Engineer: What surface does this minibinder cover on the ubiquinone biosynthesis accessory factor UbiT?

The target sequence is MLNRQRLLLGVAGRLLPLAAKVPRGLQHLVLQRVANRLFAQPLEEGAFDLLEGRWLRLEVRDLGVGWCVTRVPGGLRLVERPRASVTIRGDWRDFLLLASRHEDPDTLFFRRRLVIEGDTELGLAVKNLLDSLDPEHLPPWLWNAVERAGRAVQEERGEAPQGPVQGARGG

The starting binder is NNDDDDEDDDFEFFKSPLLLYVKAILKHFAKKKNAKKAKREFKKFEKALKKDVKDPEEALERLAKFLDAIEEALAQ

In silico complex, binder last:
Amino acid sequence: MLNRQRLLLGVAGRLLPLAAKVPRGLQHLVLQRVANRLFAQPLEEGAFDLLEGRWLRLEVRDLGVGWCVTRVPGGLRLVERPRASVTIRGDWRDFLLLASRHEDPDTLFFRRRLVIEGDTELGLAVKNLLDSLDPEHLPPWLWNAVERAGRAVQEERGEAPQGPVQGARGG
Amino acid sequence: NNDDDDEDDDFEFFKSPLLLYVKAILKHFAKKKNAKKAKREFKKFEKALKKDVKDPEEALERLAKFLDAIEEALAQ
């Protein structure tokens, strides 16, 4: 258990900065194809229709990358744009905590680990959409990897002081 | 008819974009003396993905060795 989580997180932390520097066109091609496969069912259910005519920018601050996403008749479309309707910005570890369900979205946004800029109403609607997605619709191998990597990030950070534990009395 | 598809079809779908991305990393970063090692480790990673979708740990270990070779190539 421990070695697989640490290896997975270690590989992710080494791979993602390299992957972020791959040419932008390839990034869009791969991410669009993957996103449309992963979200095929929510797309058919209309969950992403709120993006019709609007552009969500996801910006991964520490990797120096971002992508603009919209909903078109064929699914999700990723493009390069100078402006978006709303931007959600954060570091890759915080996006992973969100995706893995290891951190509550409201906590991430309240503590400014993830930041919404622009059309805040649209941004909150996107947050609620992401919170509503069912991990059971993901391939089990993918969900397991995401969940374990997010758990590893949480364990990296879980030693941060939160204050005295009520039941631990030193004196 | 598509009901004969098993859950491993999702993994097969993701092999091609994953390999394309990792190969792009090879092309853009392994340009120095150590390109041969990184290319060899890429082929081992590719082979591990072809064999069996059941063992993601082997694929992960091969990816880590590929990253070792890339980092060696970058470290003059």

Analyst: A mostly helical, hydrophobic surface bordered by arginines. Binder helix 1 lies across target L18, A19, V22, V30 and V34 and reaches R37 and W141. Binder helix 3 covers target L7, L8, V11 and L15, with acidic side chains beside R14. All structures here are computed, and each edit's effect is inferred from how a prediction rates the interface, not from measurement.

Engineer: With the starting binder as the baseline, how does D9A fare?

Analyst: It ranks about the same. Binder D9 only grazes target R37, as does alanine, so the acidic group seems to add little. The baseline keeps D9.

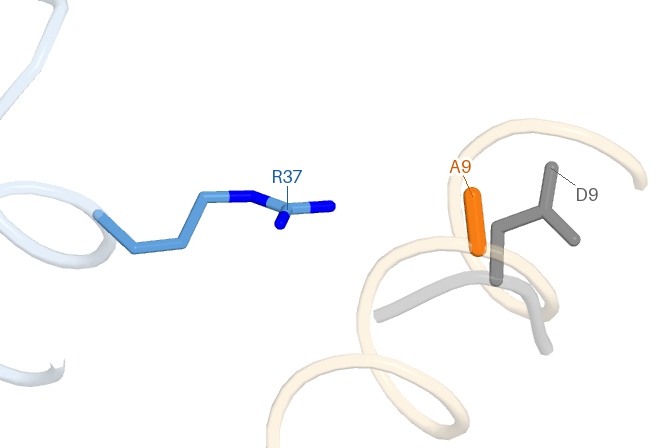
Binder edit D9A, with the old side chain in gray, the new one in orange and target R37 in blue. These views use one predicted model apiece and draw its polar contacts as dashes; a bond that most other predictions lack is treated as absent in the text.

Engineer: What about L67F, in helix 3?

Analyst: The calculation strongly disfavors it. The leucine sits against target V11, R14 and L15, whereas this candidate cannot be placed reliably on the target. A rigid ring may be too bulky for that spot, and the edit is dropped.

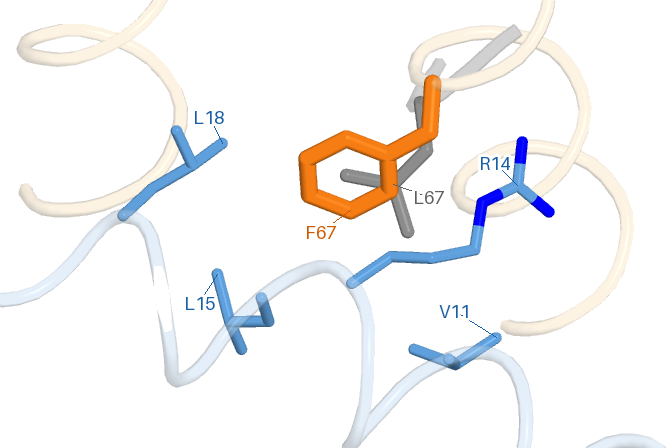
Binder edit L67F beside target V11, R14, L15 and L18.

Engineer: And S16T/I25R/E57D?

Analyst: A large predicted loss, so the baseline stands. Binder S16 has no consistent target contact, I25 rests on target L18 and A19, and E57 meets target R4. The candidate's pose is too uncertain to give new contacts. Putting arginine on a hydrophobic patch is a plausible cause, but the edits are not separated.

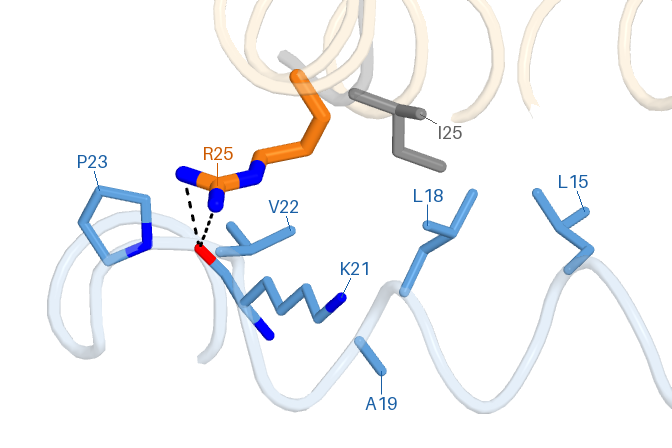
Binder edit I25R near target L15, L18, A19 and V22.

Engineer: How does D10E/L60Q/L67T compare?

Analyst: It ranks far worse and is discarded. In the baseline, binder D10 forms a salt bridge with target R37, L60 covers target L7, L8 and V11, and L67 continues that nonpolar strip. No dependable pose emerges after the edits. Making both leucines polar probably undermines helix 3's packing, though the longer acid could also matter.

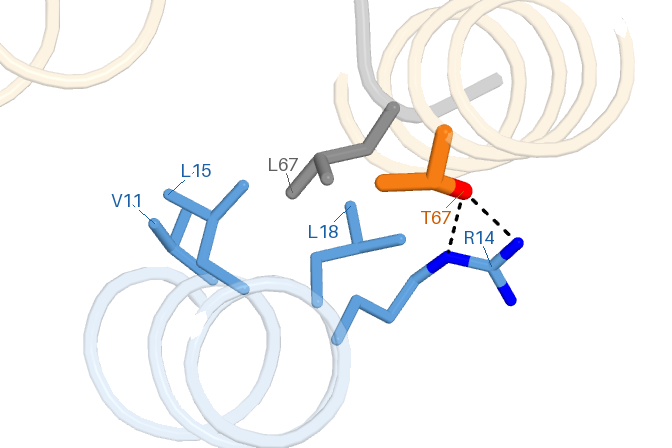
Binder edit L67T with target V11, R14, L15 and L18.

Engineer: What does A64F do?

Analyst: It is inferior by the score. Binder A64 makes a backbone hydrogen bond to target R14, while the phenylalanine instead lies against target L7, V11 and R14. Touching more of the target does not help here, and the contacts don't clearly say why. Alanine stays.

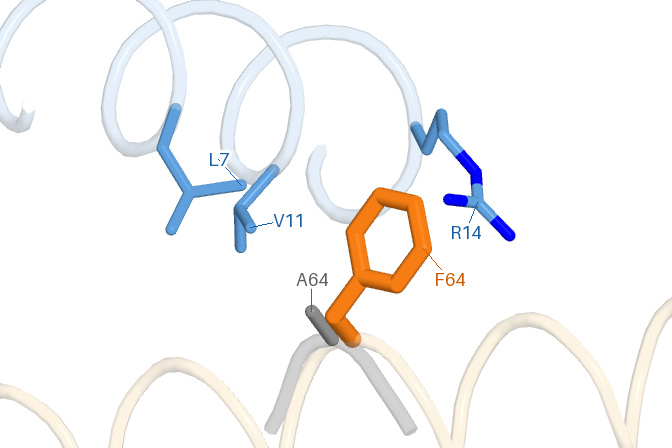
Binder edit A64F beside target L7, V11 and R14.

Engineer: What happens with D10I/F29T/L67R?

Analyst: The set is predicted to be very damaging and is not kept. With no trustworthy pose, only the old contacts offer clues. Isoleucine cannot reproduce binder D10's salt bridge to target R37, threonine lacks the ring that meets target L18 and K21, and binder R67 would bring positive charge close to target R14. Any of these could contribute.

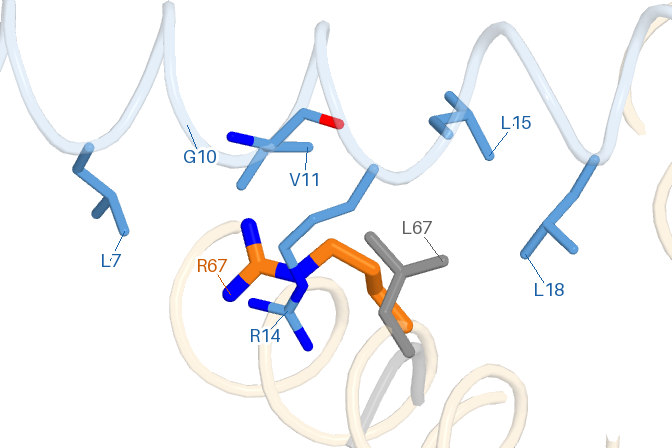
Binder edit L67R, overlaid on the baseline's pose, near target V11, R14, L15 and L18.

Engineer: And F11W, in helix 1?

Analyst: The calculation favors it. Binder F11 only brushes target W141, but tryptophan packs against it, presumably because the larger ring system spans the gap. Binder A64's backbone hydrogen bond to target R14 disappears without cancelling the gain. This candidate becomes the baseline.

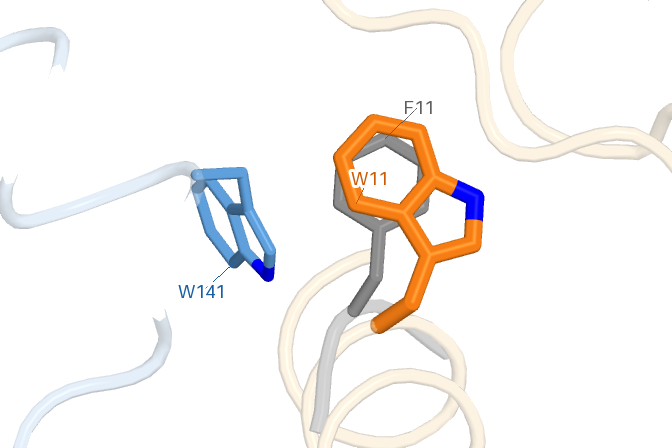
Binder edit F11W next to target W141.

Engineer: How does F13E do on that baseline?

Analyst: It ranks far worse. The binder's ring lies against target R33 and R37, while glutamate keeps only the R37 contact and forms no salt bridge. Target P139 also shifts from binder D10 to F14, and binder L20 picks up target V30. Arginines offer flat groups and hydrocarbon stems as well as charge, and this position seems to need a ring against them. F13 stays.

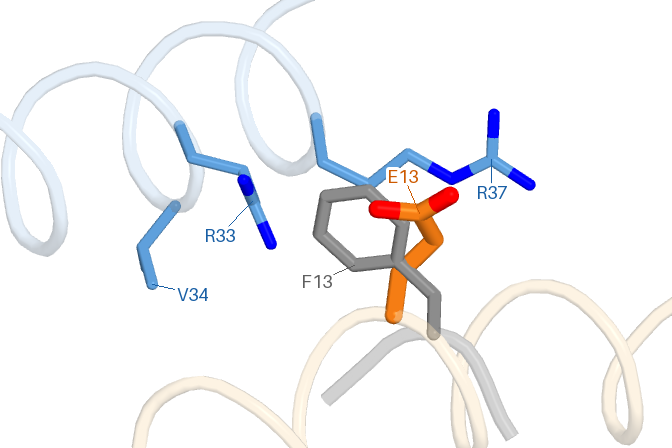
Binder edit F13E with target R33, V34 and R37.

Engineer: What about I25Y?

Analyst: That is a large predicted loss. Isoleucine contacts target L18 and A19, whereas tyrosine contacts target L15 and L18. Binder Y21 also leaves target Q27 and V30 for L15, hydrogen bonding to its backbone. The bigger side chain appears to disturb how helix 1 sits, and the baseline keeps I25.

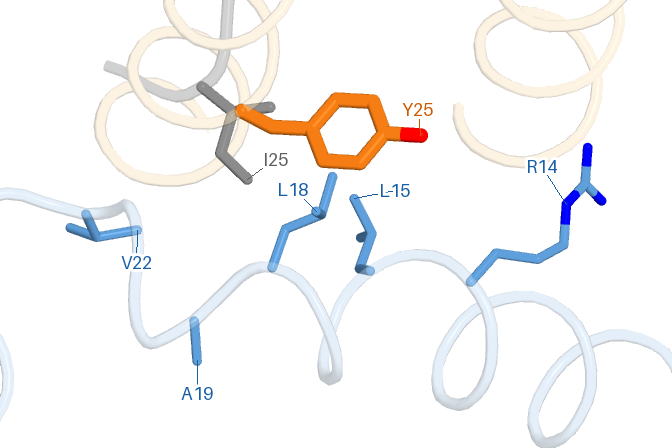
Binder edit I25Y near target L15, L18 and A19.

Engineer: How does P17E/Y21L/F29Y come out?

Analyst: It is superior by the score. Binder P17 touches target V34, and glutamate preserves that contact while adding packing and a salt bridge with target R33. Binder L21 keeps target A19 but gives up the tyrosine's contacts with V22, Q27 and V30. Binder Y29 holds target L18 and loses K21, and binder F13 gains target V34. The salt bridge is an appealing explanation, but no edit is isolated. All three join W11 in the baseline.

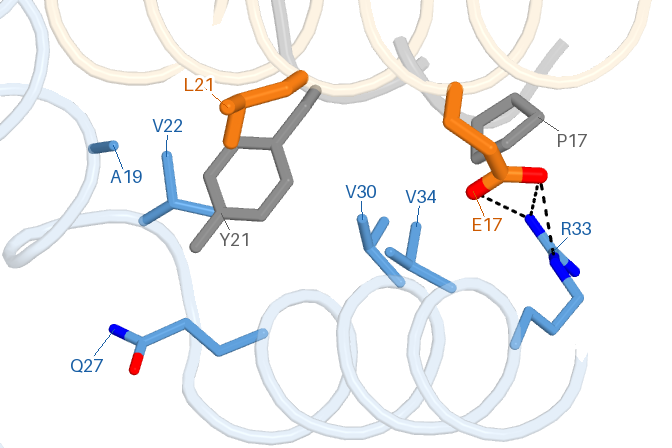
Binder edits Y21L and P17E with target A19, V22, Q27, V30, R33 and V34.

Engineer: And L21I/L67I/D68T?

Analyst: The ranking hardly moves. Binder position 21 switches from target A19 to V30, and position 67 trades target V11 for L18. At binder position 68, a hydrogen bond replaces the salt bridge to target R14. Each site keeps broadly compatible chemistry, which may explain the tie. None of the edits is carried forward.

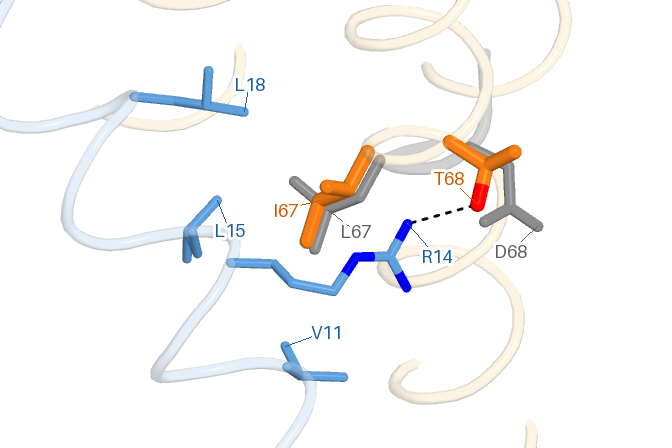
Binder edits L67I and D68T beside target V11, R14, L15 and L18.

Engineer: What of D9E/E57D/L67I?

Analyst: It is predicted to be tolerated, with no gain, so the baseline holds. Binder position 9 hydrogen bonds to target R37 through the backbone with either acid. Binder D57 keeps the salt bridge that E57 makes with target R4 in this baseline, and I67 again exchanges target V11 for L18. Acid length seems to matter little at these sites.

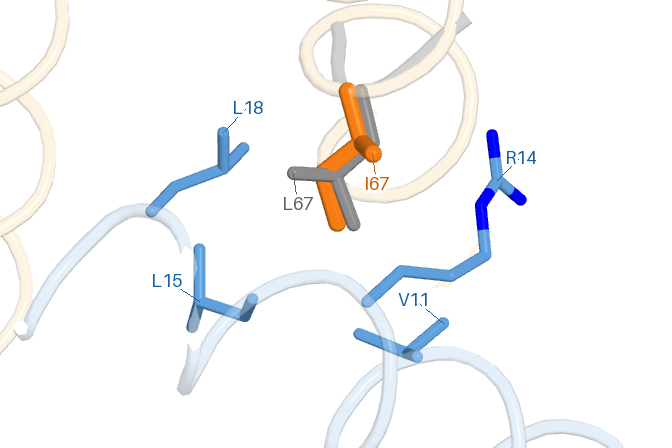
Binder edit L67I among target V11, R14, L15 and L18.

Engineer: How about L18P/A24L/I25E?

Analyst: It is heavily disfavored by the calculation and set aside. The binder's own L18 makes no lasting target contact, A24 sits against target V22, and I25 against target L18 and A19. The candidate has no reliable placement. Proline could break helix 1, leucine could crowd a small space, or glutamate could bury a charge, and these cannot be told apart.

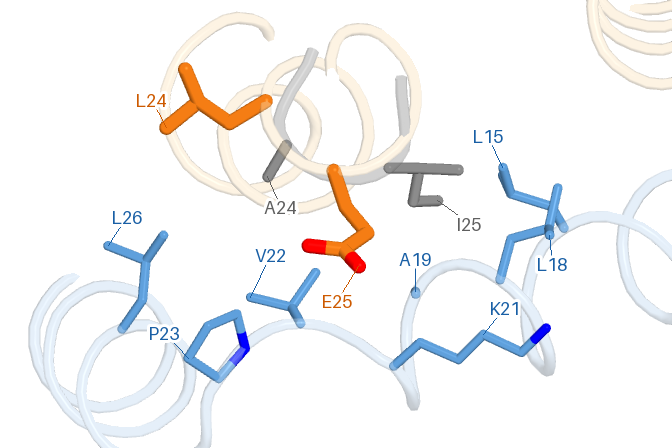
Binder edits I25E and A24L near target L18, A19, V22 and L26.

Engineer: Where does F14I/K15M/L67I land?

Analyst: About level with the baseline, which stays. Binder I14 retains target V34, L38 and W141 but loses the ring's reach to R37 and L142. Binder M15 meets target W141, where lysine has no stable contact, and I67 adds target L18. Lost and added packing may offset each other.

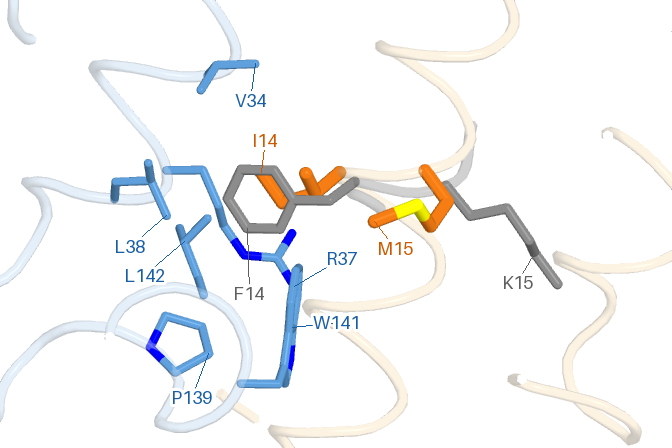
Binder edits F14I and K15M with target V34, R37, L38, W141 and L142.

Engineer: What does V22Q do in the binder?

Analyst: It ranks worse and is dropped. The valine only skims target L15, and glutamine has no persistent contact, so the interface explains little. Perhaps a nonpolar side chain here supports the binder's own fold.

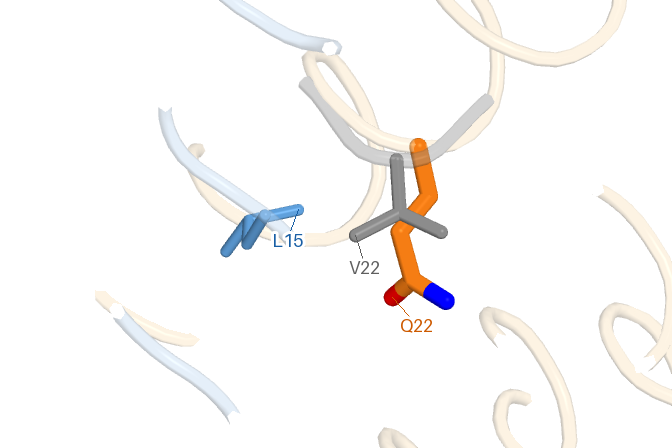
Binder edit V22Q near target L15.

Engineer: And L67I by itself?

Analyst: It is neutral by the score, so leucine remains. Isoleucine keeps target R14 and L15 and swaps V11 for L18, while binder D55 gains a salt bridge to target R4. Set beside L67F, this suggests that the site accepts either aliphatic shape at leucine's size.

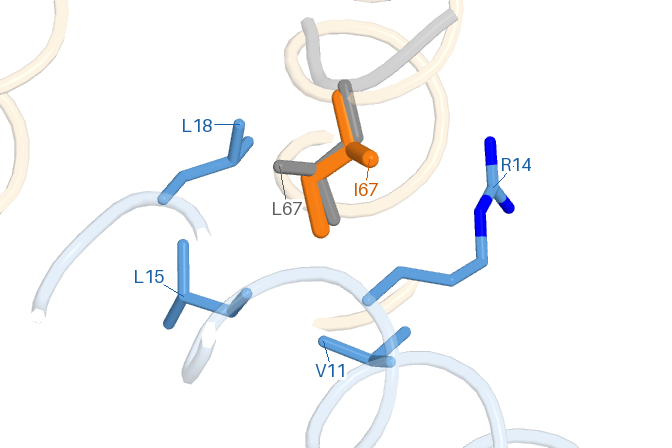
Binder edit L67I beside target V11, R14, L15 and L18.

Engineer: What about A48T, in helix 2?

Analyst: Essentially no change is predicted. Neither residue makes sustained contact with the target, which fits that result. The edit is not adopted.

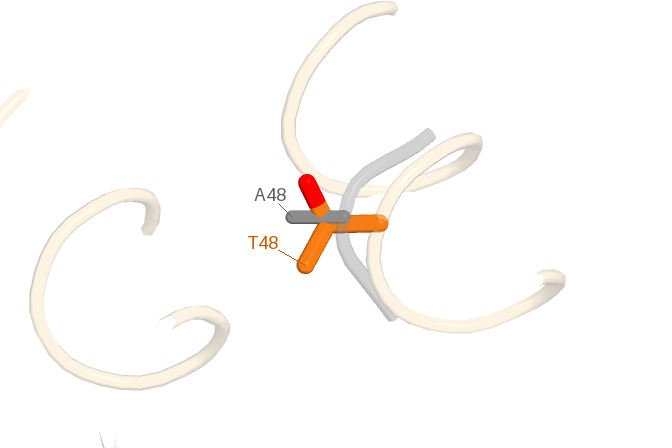
Binder edit A48T, with no target residue close enough to be drawn.

Engineer: Which design is best overall?

Analyst: The one carrying F11W/P17E/Y21L/F29Y, which ranks far better than the start and has a confidently predicted interface.

Its sequence is NNDDDDEDDDWEFFKSELLLLVKAILKHYAKKKNAKKAKREFKKFEKALKKDVKDPEEALERLAKFLDAIEEALAQ

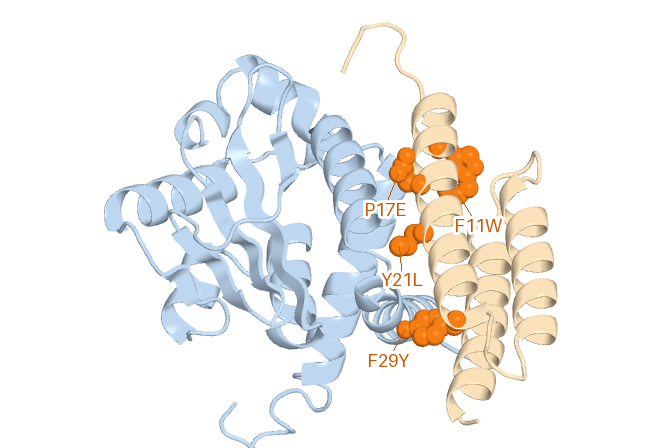
The whole final complex, with the target in pale blue, the binder in pale orange and side chains that differ from the start as orange spheres.

Engineer: So what does this target want from a binder?

Analyst: The predictions favor two helices with closely fitted hydrophobic faces. On binder helix 1, that means tryptophan at 11 against target W141, phenylalanine at 13 against target R33 and R37, a hydrophobic residue at 14 against target V34 and L38, and a compact one such as isoleucine at 25 against target L18 and A19. On helix 3, binder L60 and L63 cover the area around target V11, and position 67 suits leucine or isoleucine.

Around that core, the favored design pairs acids with target arginines: binder D10 with R37, E17 with R33, E57 with R4, and D68 and E71 with R14. No candidate isolates the worth of any one pair, and the D68 bridge appears replaceable by a hydrogen bond.

The predictions argue against aromatic bulk at binder positions 25, 64 and 67, glutamine at 22, and an acid at 13, even with arginines nearby. Polar or charged residues at 25, 60 and 67 also look unfavorable, although that evidence comes only from combined edits.